A minibinder for a tetratricopeptide-like helical domain

The target is a protein of the tetratricopeptide-like helical domain superfamily, from Asteroideae.

Target sequence: MNGCLPNSFTYNIIVRELLKKNECGEAEIFLEEMINRGFMPDHATFENLLVRIPNVGKDSRLRTIVLKLTSVERKDGGMPNITSPC

Starting binder: SDDEVYAAILRAYPTPESDRAYARADASLLALLGKFSHAFNQRARVRRRLERLGGSDSPEARRLRERYEELGERMRRLKARIEEVLDEMEAAPA

Folding the sequences together gives this model.
């Protein structure tokens, strides 16, 4: 069977299916892989993340995930005009 | 309408009043995350255009670099607002 490399659309489907199955740990692994490949979750994937990741006021798991996802402003998708490394 | 969308969410997750307040904060965070993702994708498109220009110093390249910086600034502002919303959600009483 031909193993195609996941694209952004496929990553979003995989993450949403894992969240739907309440497999939040595996969903996090694919989210990190997705980000490392330069893809951002789409709106529906963020919606599932916010609804299905346990978040009871003092539990910062959702915060950790969201902050990791939004740290891409400095990553490889980042700055083609940088002549001075910073 | 926004009311119809909100009502549909509440039907899918019939919850107490605290869950309605959480759903609203959740929707605000969702909008911010969506805007962040959109800005990221737009910046990626600008980056690809700049790469095709090969580092030239044309007026087009300068406008694209300005746009790249504007999008980066927008992403930083959105991240700061996302952090504020997360702080509010964590401070809210159960």
């Amino acid at each position: 069977m031909n193993g195609c490399l996941p694209n952004s659309f496929t990553y979003n489907i995989i993450v949403r299916e894992l969240l739907k199955k309440n497999e939040c740990g595996e969903a996090e692994i694919f989210l990190e892989e997705m980000i490392n490949r330069g893809f951002m979750p789409d709106h529906a994937t963020f919606e599932n993340l916010l609804v299905r990741i346990p978040n009871v006021g003092k539990d910062s798991r959702l915060r950790t995930i969201v902050l990791k996802l939004t740290s891409v402003e400095r990553k490889d998708g980042g700055m083609p005009n940088i002549t001075s490394p910073c | 309408s926004d009311d119809e969308v909100y009502a549909a969410i509440l039907r899918a997750y019939p919850t107490p009043e605290s869950d309605r307040a959480y759903a609203r904060a959740d929707a605000s965070l969702l909008a911010l995350l969506g805007k962040f993702s959109h800005a990221f994708n737009q910046r990626a498109r600008v980056r690809r255009r700049l790469e095709r220009l090969g580092g030239s110093d044309s007026p087009e390249a300068r406008r694209l670099r300005e746009r790249y910086e504007e999008l980066g600034e927008r992403m930083r502002r959105l991240k700061a607002r996302i952090e504020e919303v997360l702080d509010e959600m964590e401070a809210a009483p159960a």

All structures and effects on binding here are a model's predictions, plausible perhaps, but never measured.

The mutant L30->M + L33->F + R43->L is predicted to bind about as well as the starting design, which remains the reference. M30 keeps the leucine's neighbors, target H43, F46, E47 and L50. F33 holds target F46 and trades V66 for M40, P41 and L69, while L43 gives up a marginal contact. Elsewhere, binder S37 loses a backbone hydrogen bond and K79 a salt bridge, so gains and losses may cancel.

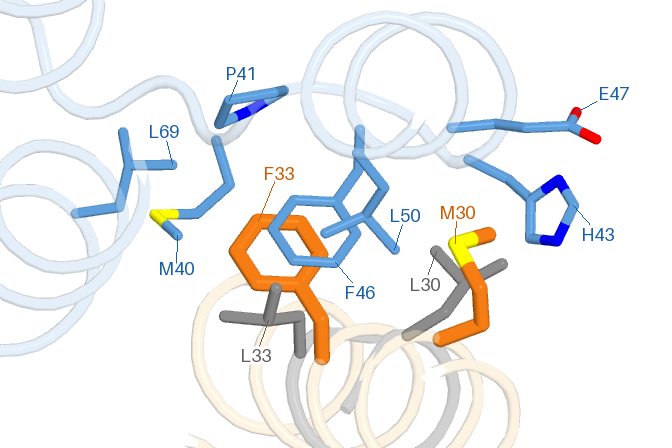
L30->M and L33->F beside target M40, P41, H43, F46, E47, L50 and L69, with old side chains gray, new ones orange and target residues blue. Each close-up shows one of several predicted models, with close polar atoms joined by dashes; the description keeps to bonds found in a majority of the models.

S37->D + R76->K + I82->F is predicted to bind far worse. The model cannot place this binder reliably, so there are no new contacts to read. In the reference, S37 hydrogen-bonds to the backbone of target P41, and the other two residues only graze the target. Aspartate cannot donate a hydrogen bond as serine does, which is one possible cause.

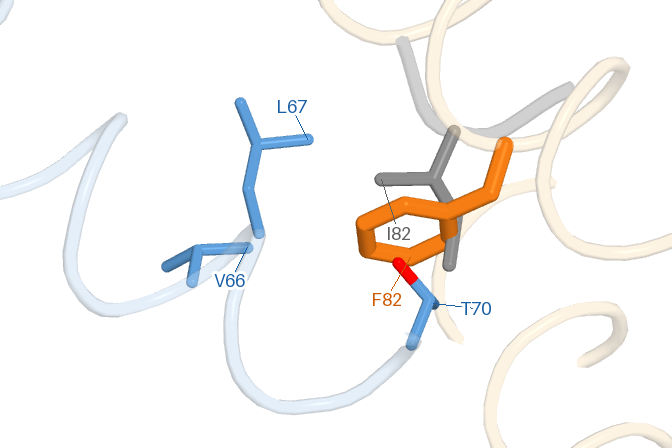
I82->F with target V66, L67 and T70.

With D26->R + P93->K, predicted binding is far better, and this mutant becomes the reference. Residue 26, in the second helix, lies against target L50 before and after. Arginine's long aliphatic stem may suit that leucine better than a short, charged aspartate does. Neither residue at loop position 93 makes a lasting contact. Binder S37 gains target M40 and K79 loses its salt bridge to target E73, but these small shifts do not explain so large a gain.

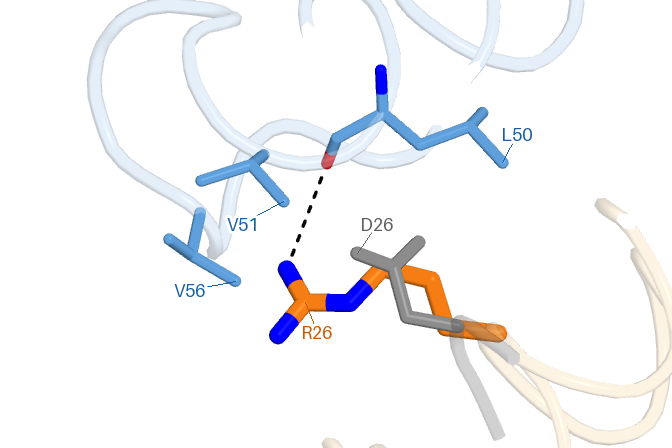
D26->R with target L50, V51 and V56.

R26->F + L33->I + L50->W is predicted to bind much worse. F26 adds target V51 to target L50, and the binder's own residue 50 switches from target I82 to M79 and P80. I33, however, keeps target F46 but loses target L50, and binder L30 loses target H43. The added rings apparently fail to make up for looser packing along the second helix.

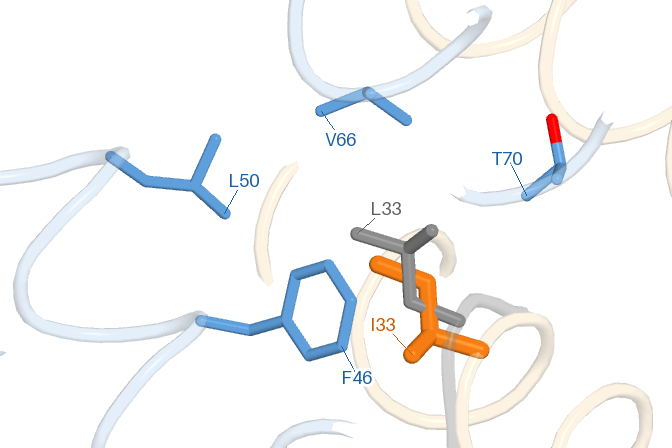
L33->I with target F46, L50, V66 and T70.

The model expects far worse binding from E69->P + I82->K + E90->R and finds no dependable arrangement for the pair. Each swap in the third helix carries a risk. Proline can disrupt the helix where E69 met target M79, lysine brings a charge near target V66 and T70, and arginine puts a like charge where E90 paired with target R63.

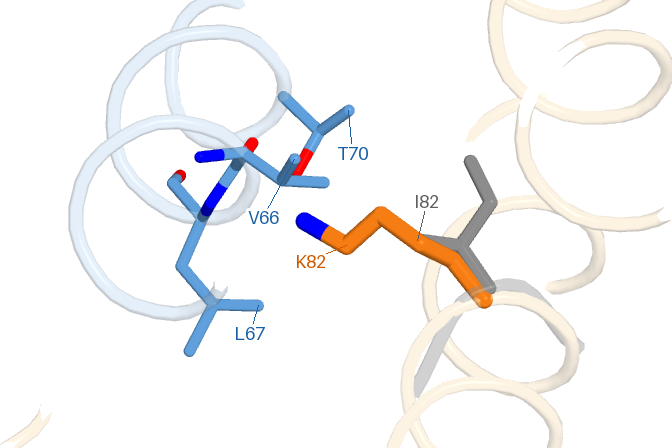
I82->K, laid onto the earlier design's pose, with target V66, L67 and T70.

R26->V + N41->D + D87->E is predicted to bind worse. V26 still meets target L50, D41 still only brushes target M40, and E87 preserves the salt bridge to target R63. Binder K93 even gains a hydrogen bond to the backbone of target N55. The contacts leave the decline unexplained, though it fits a preference for arginine at 26.

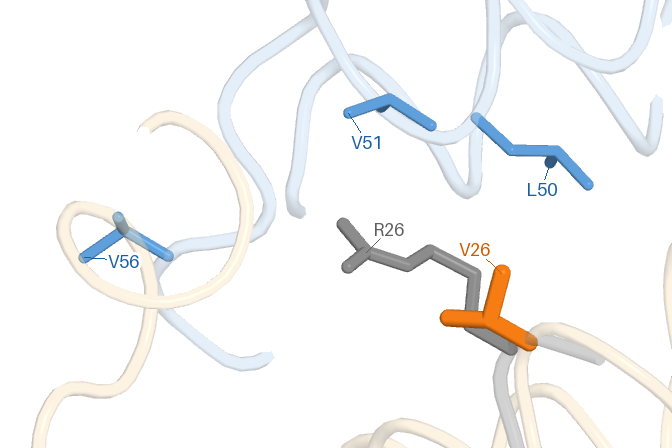
R26->V with target L50, V51 and V56.

For L30->H + M75->W + I82->F, the prediction is far worse binding, with no trustworthy placement of the binder. In the reference, L30 nestles among target H43, F46, E47 and L50, a partly hydrophobic site that may reject a polar histidine. Crowding is also possible, from W75 near target E73 or F82 near target V66 and T70.

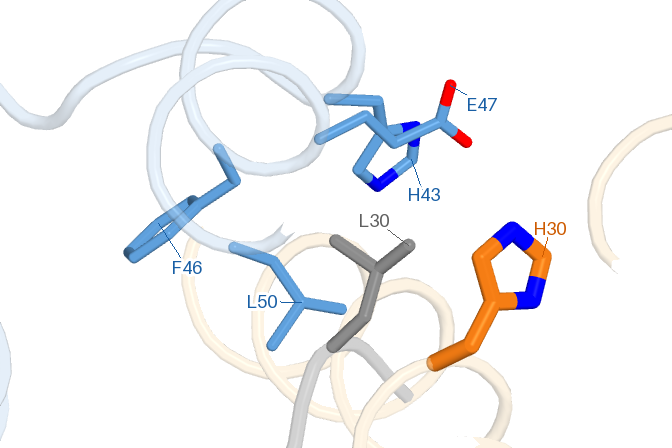
L30->H with target H43, F46, E47 and L50.

L29->W + L33->V is also predicted to bind far worse. W29 extends beyond target L50 to F46 and V66, and binder M89 picks up target L50. V33, like isoleucine earlier, retains only target F46. A side chain branched at the beta carbon may fit poorly here and favors a helix less than leucine does, although the bulky tryptophan could equally be responsible.

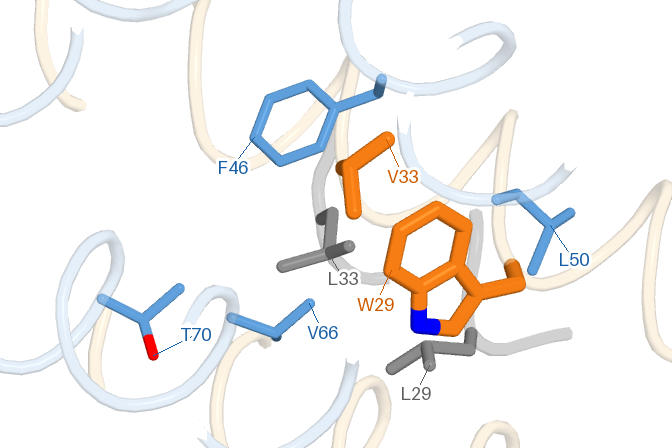
L29->W and L33->V with target F46, L50, V66 and T70.

Predicted binding is worse for L29->F + G55->Y + E69->M. F29 reaches target V66 as well as target L50, Y55 in the binder's loop skims target T83, and M69 keeps target M79. As in the tryptophan mutant, binder L33 loses target L50, this time without being swapped itself. A ring at 29 may therefore gain its contacts at a neighbor's expense.

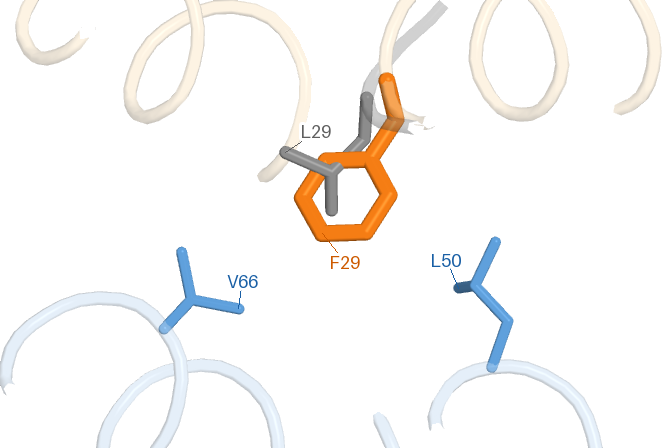
L29->F with target L50 and V66.

E51->L + G72->R + D87->W leaves predicted binding about the same, and the reference stands. L51 settles against target P80, while R72 makes only glancing contacts with target E73, G78 and M79. W87 replaces the salt bridge to target R63 with packing against the same arginine. That charge pair seems dispensable, at least alongside these swaps and the new contacts of binder F36 and R43 with target E73.

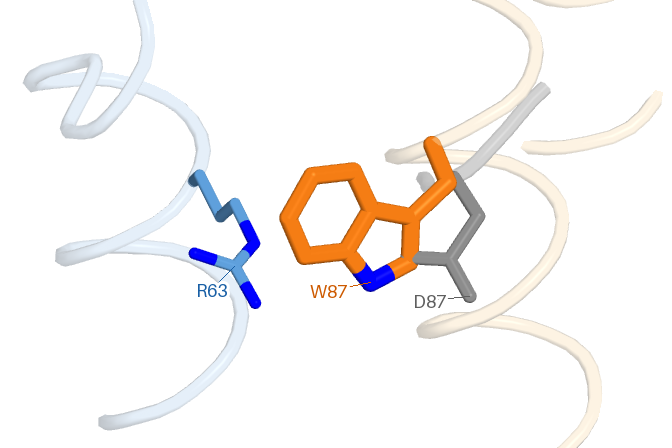
D87->W with target R63.

F36->L + R65->Q is predicted to bind far worse. L36 touches target M40 and T70 just as phenylalanine did, Q65 loses only faint contacts with target M79 and T83, and binder L33 slips off target L50. The smaller leucine probably fills the space between its partners less completely than the ring, though the swap at 65 may contribute.

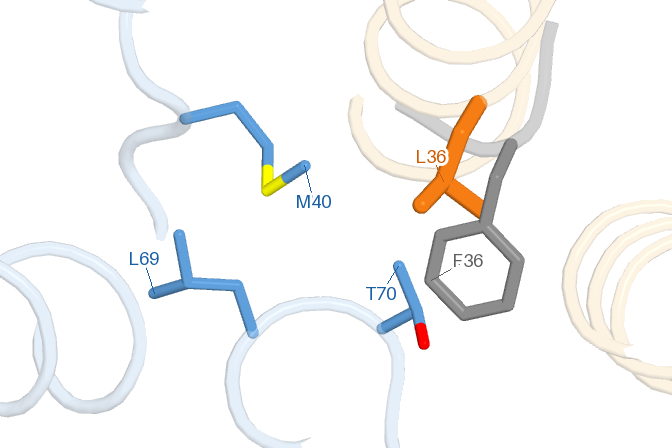
F36->L with target M40, L69 and T70.

A12->L + D19->L + V85->A is predicted to bind better and becomes the reference, with R26 and K93 carried forward. None of the three old residues had a steady hold on the target, and among the new ones only L12 does, against target N55. Nearby, binder D2 forms a salt bridge with target R52, V5 meets target V51, and Y13 hydrogen-bonds to target N55. Recruiting the first helix plausibly outweighs the loss of the salt bridge between binder E90 and target R63.

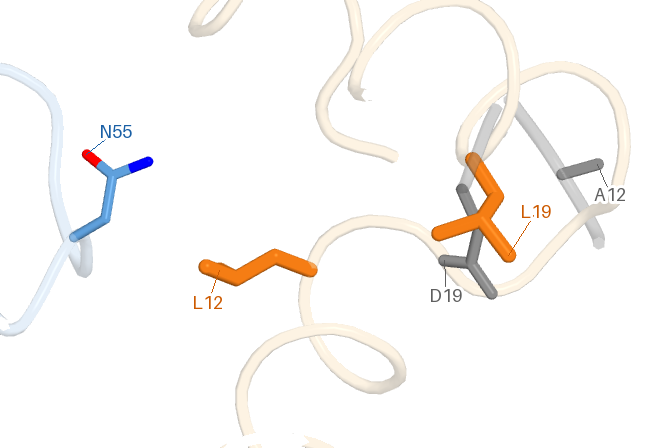
A12->L and D19->L with target N55, the old binder laid onto the new pose.

The mutant F36->P + R43->E is predicted to bind far worse. F36 had rested against target M40, T70 and V72, while R43 had a hydrogen bond to the backbone of target V72 and a salt bridge to target D76. Neither replacement keeps a steady contact, and the binder docks differently. Proline likely distorts the second helix as well as removing the ring, and glutamate would repel target D76.

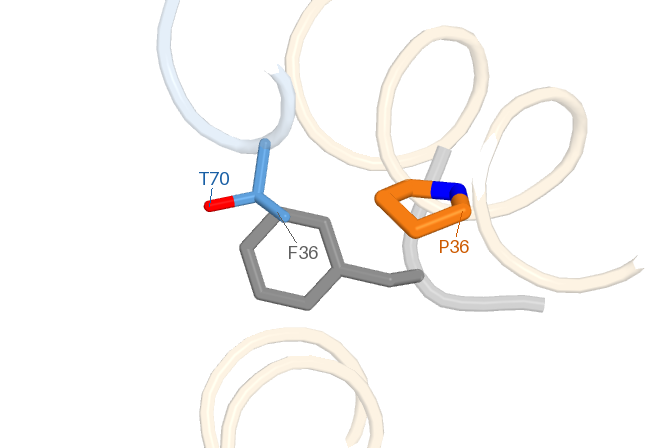
F36->P with target T70, the old binder laid onto the new pose.

R65->T + L86->Y gives worse predicted binding. T65 lets go of target M79. Where L86 lay against target R63, V66 and L67, tyrosine trades L67 for L62 and hydrogen-bonds to target N55, S60 and the R63 backbone. Meanwhile binder L12 and Y13 both lose target N55, and K93 loses target G57. The tyrosine may be competing for N55, displacing existing interactions as it makes its own.

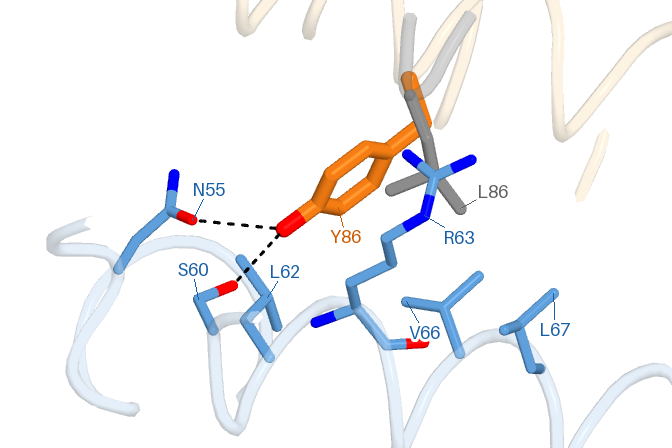
L86->Y with target N55, S60, L62, R63, V66 and L67.

Little change in binding is predicted for L50->I + E51->R, so the reference is kept. Binder residue 50 goes from a light touch on target P80 to packing against target I82. Residue 51 only grazes target I82 with either charge, which suggests a tolerant edge of the interface.

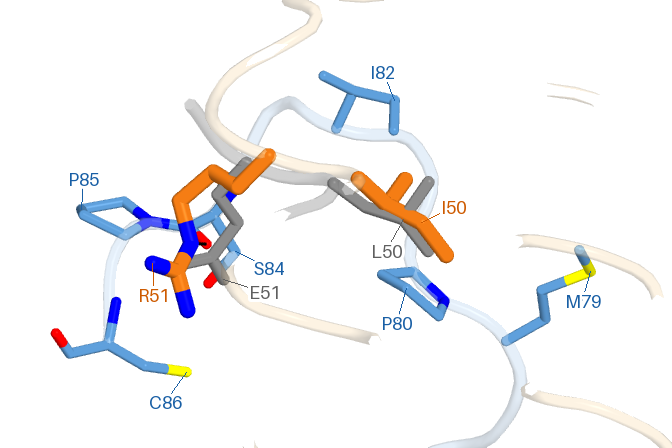
L50->I and E51->R with target M79, P80, I82, S84, P85 and C86.

F40->V + E90->D is predicted to bind about as well as the reference and is not carried forward. V40 keeps target M40 and exchanges target G38 for K75. D90 forms a salt bridge with target R63, where E90 had only skirted target G57 and K58. Either both swaps matter little, or the recovered charge pair offsets the lost ring.

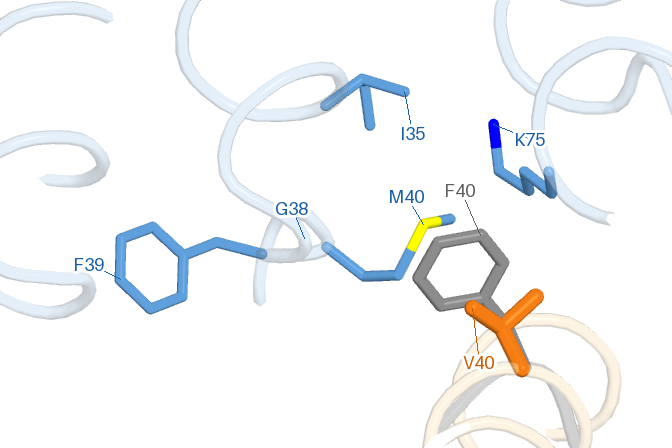
F40->V with target I35, G38, F39, M40 and K75.

The best design overall carries A12->L + D19->L + D26->R + V85->A + P93->K. It is predicted to bind far better than the start, and the model is confident of its interface.

Final binder: SDDEVYAAILRLYPTPESLRAYARARASLLALLGKFSHAFNQRARVRRRLERLGGSDSPEARRLRERYEELGERMRRLKARIEEALDEMEAAKA

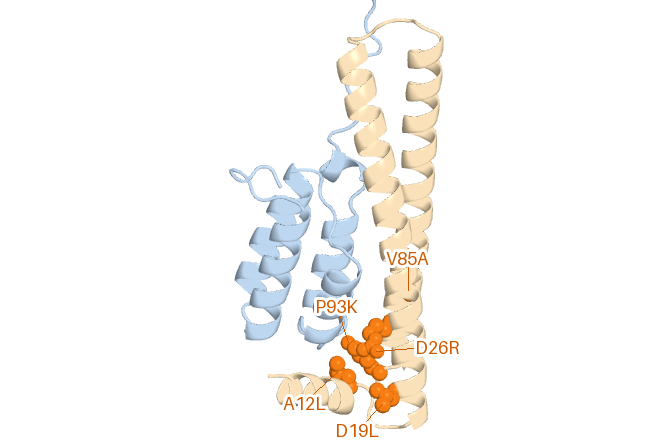
The whole final complex, with the target pale blue, the binder pale orange and the side chains that differ from the start as orange spheres.

Since every mutant combines swaps, preferences at single positions remain inferences. The predictions favor a hydrophobic face on the binder's second helix: L29, L30 and L33 against target F46 and L50, and an aromatic F36 against target M40, T70 and V72. Methionine at 30 and phenylalanine at 33 appear tolerable together. Arginines flank this face, R26 lying along target L50 and V51 and R43 pairing with target D76. On the third helix, L86 covers target R63, V66 and L67. The favored design also gathers L12, Y13 and K93 around target N55, with D2 and V5 engaging target R52 and V51.

Binder positions 40, 51 and 87 look more forgiving. The predictions weigh against mutants with rings at 29, beta branching at 33, histidine at 30, a smaller residue at 36, phenylalanine or lysine at 82, tyrosine at 86, proline within the contacting helices, or a charge facing its like on the target. They favor extending the interface at its edge while leaving the central packing undisturbed.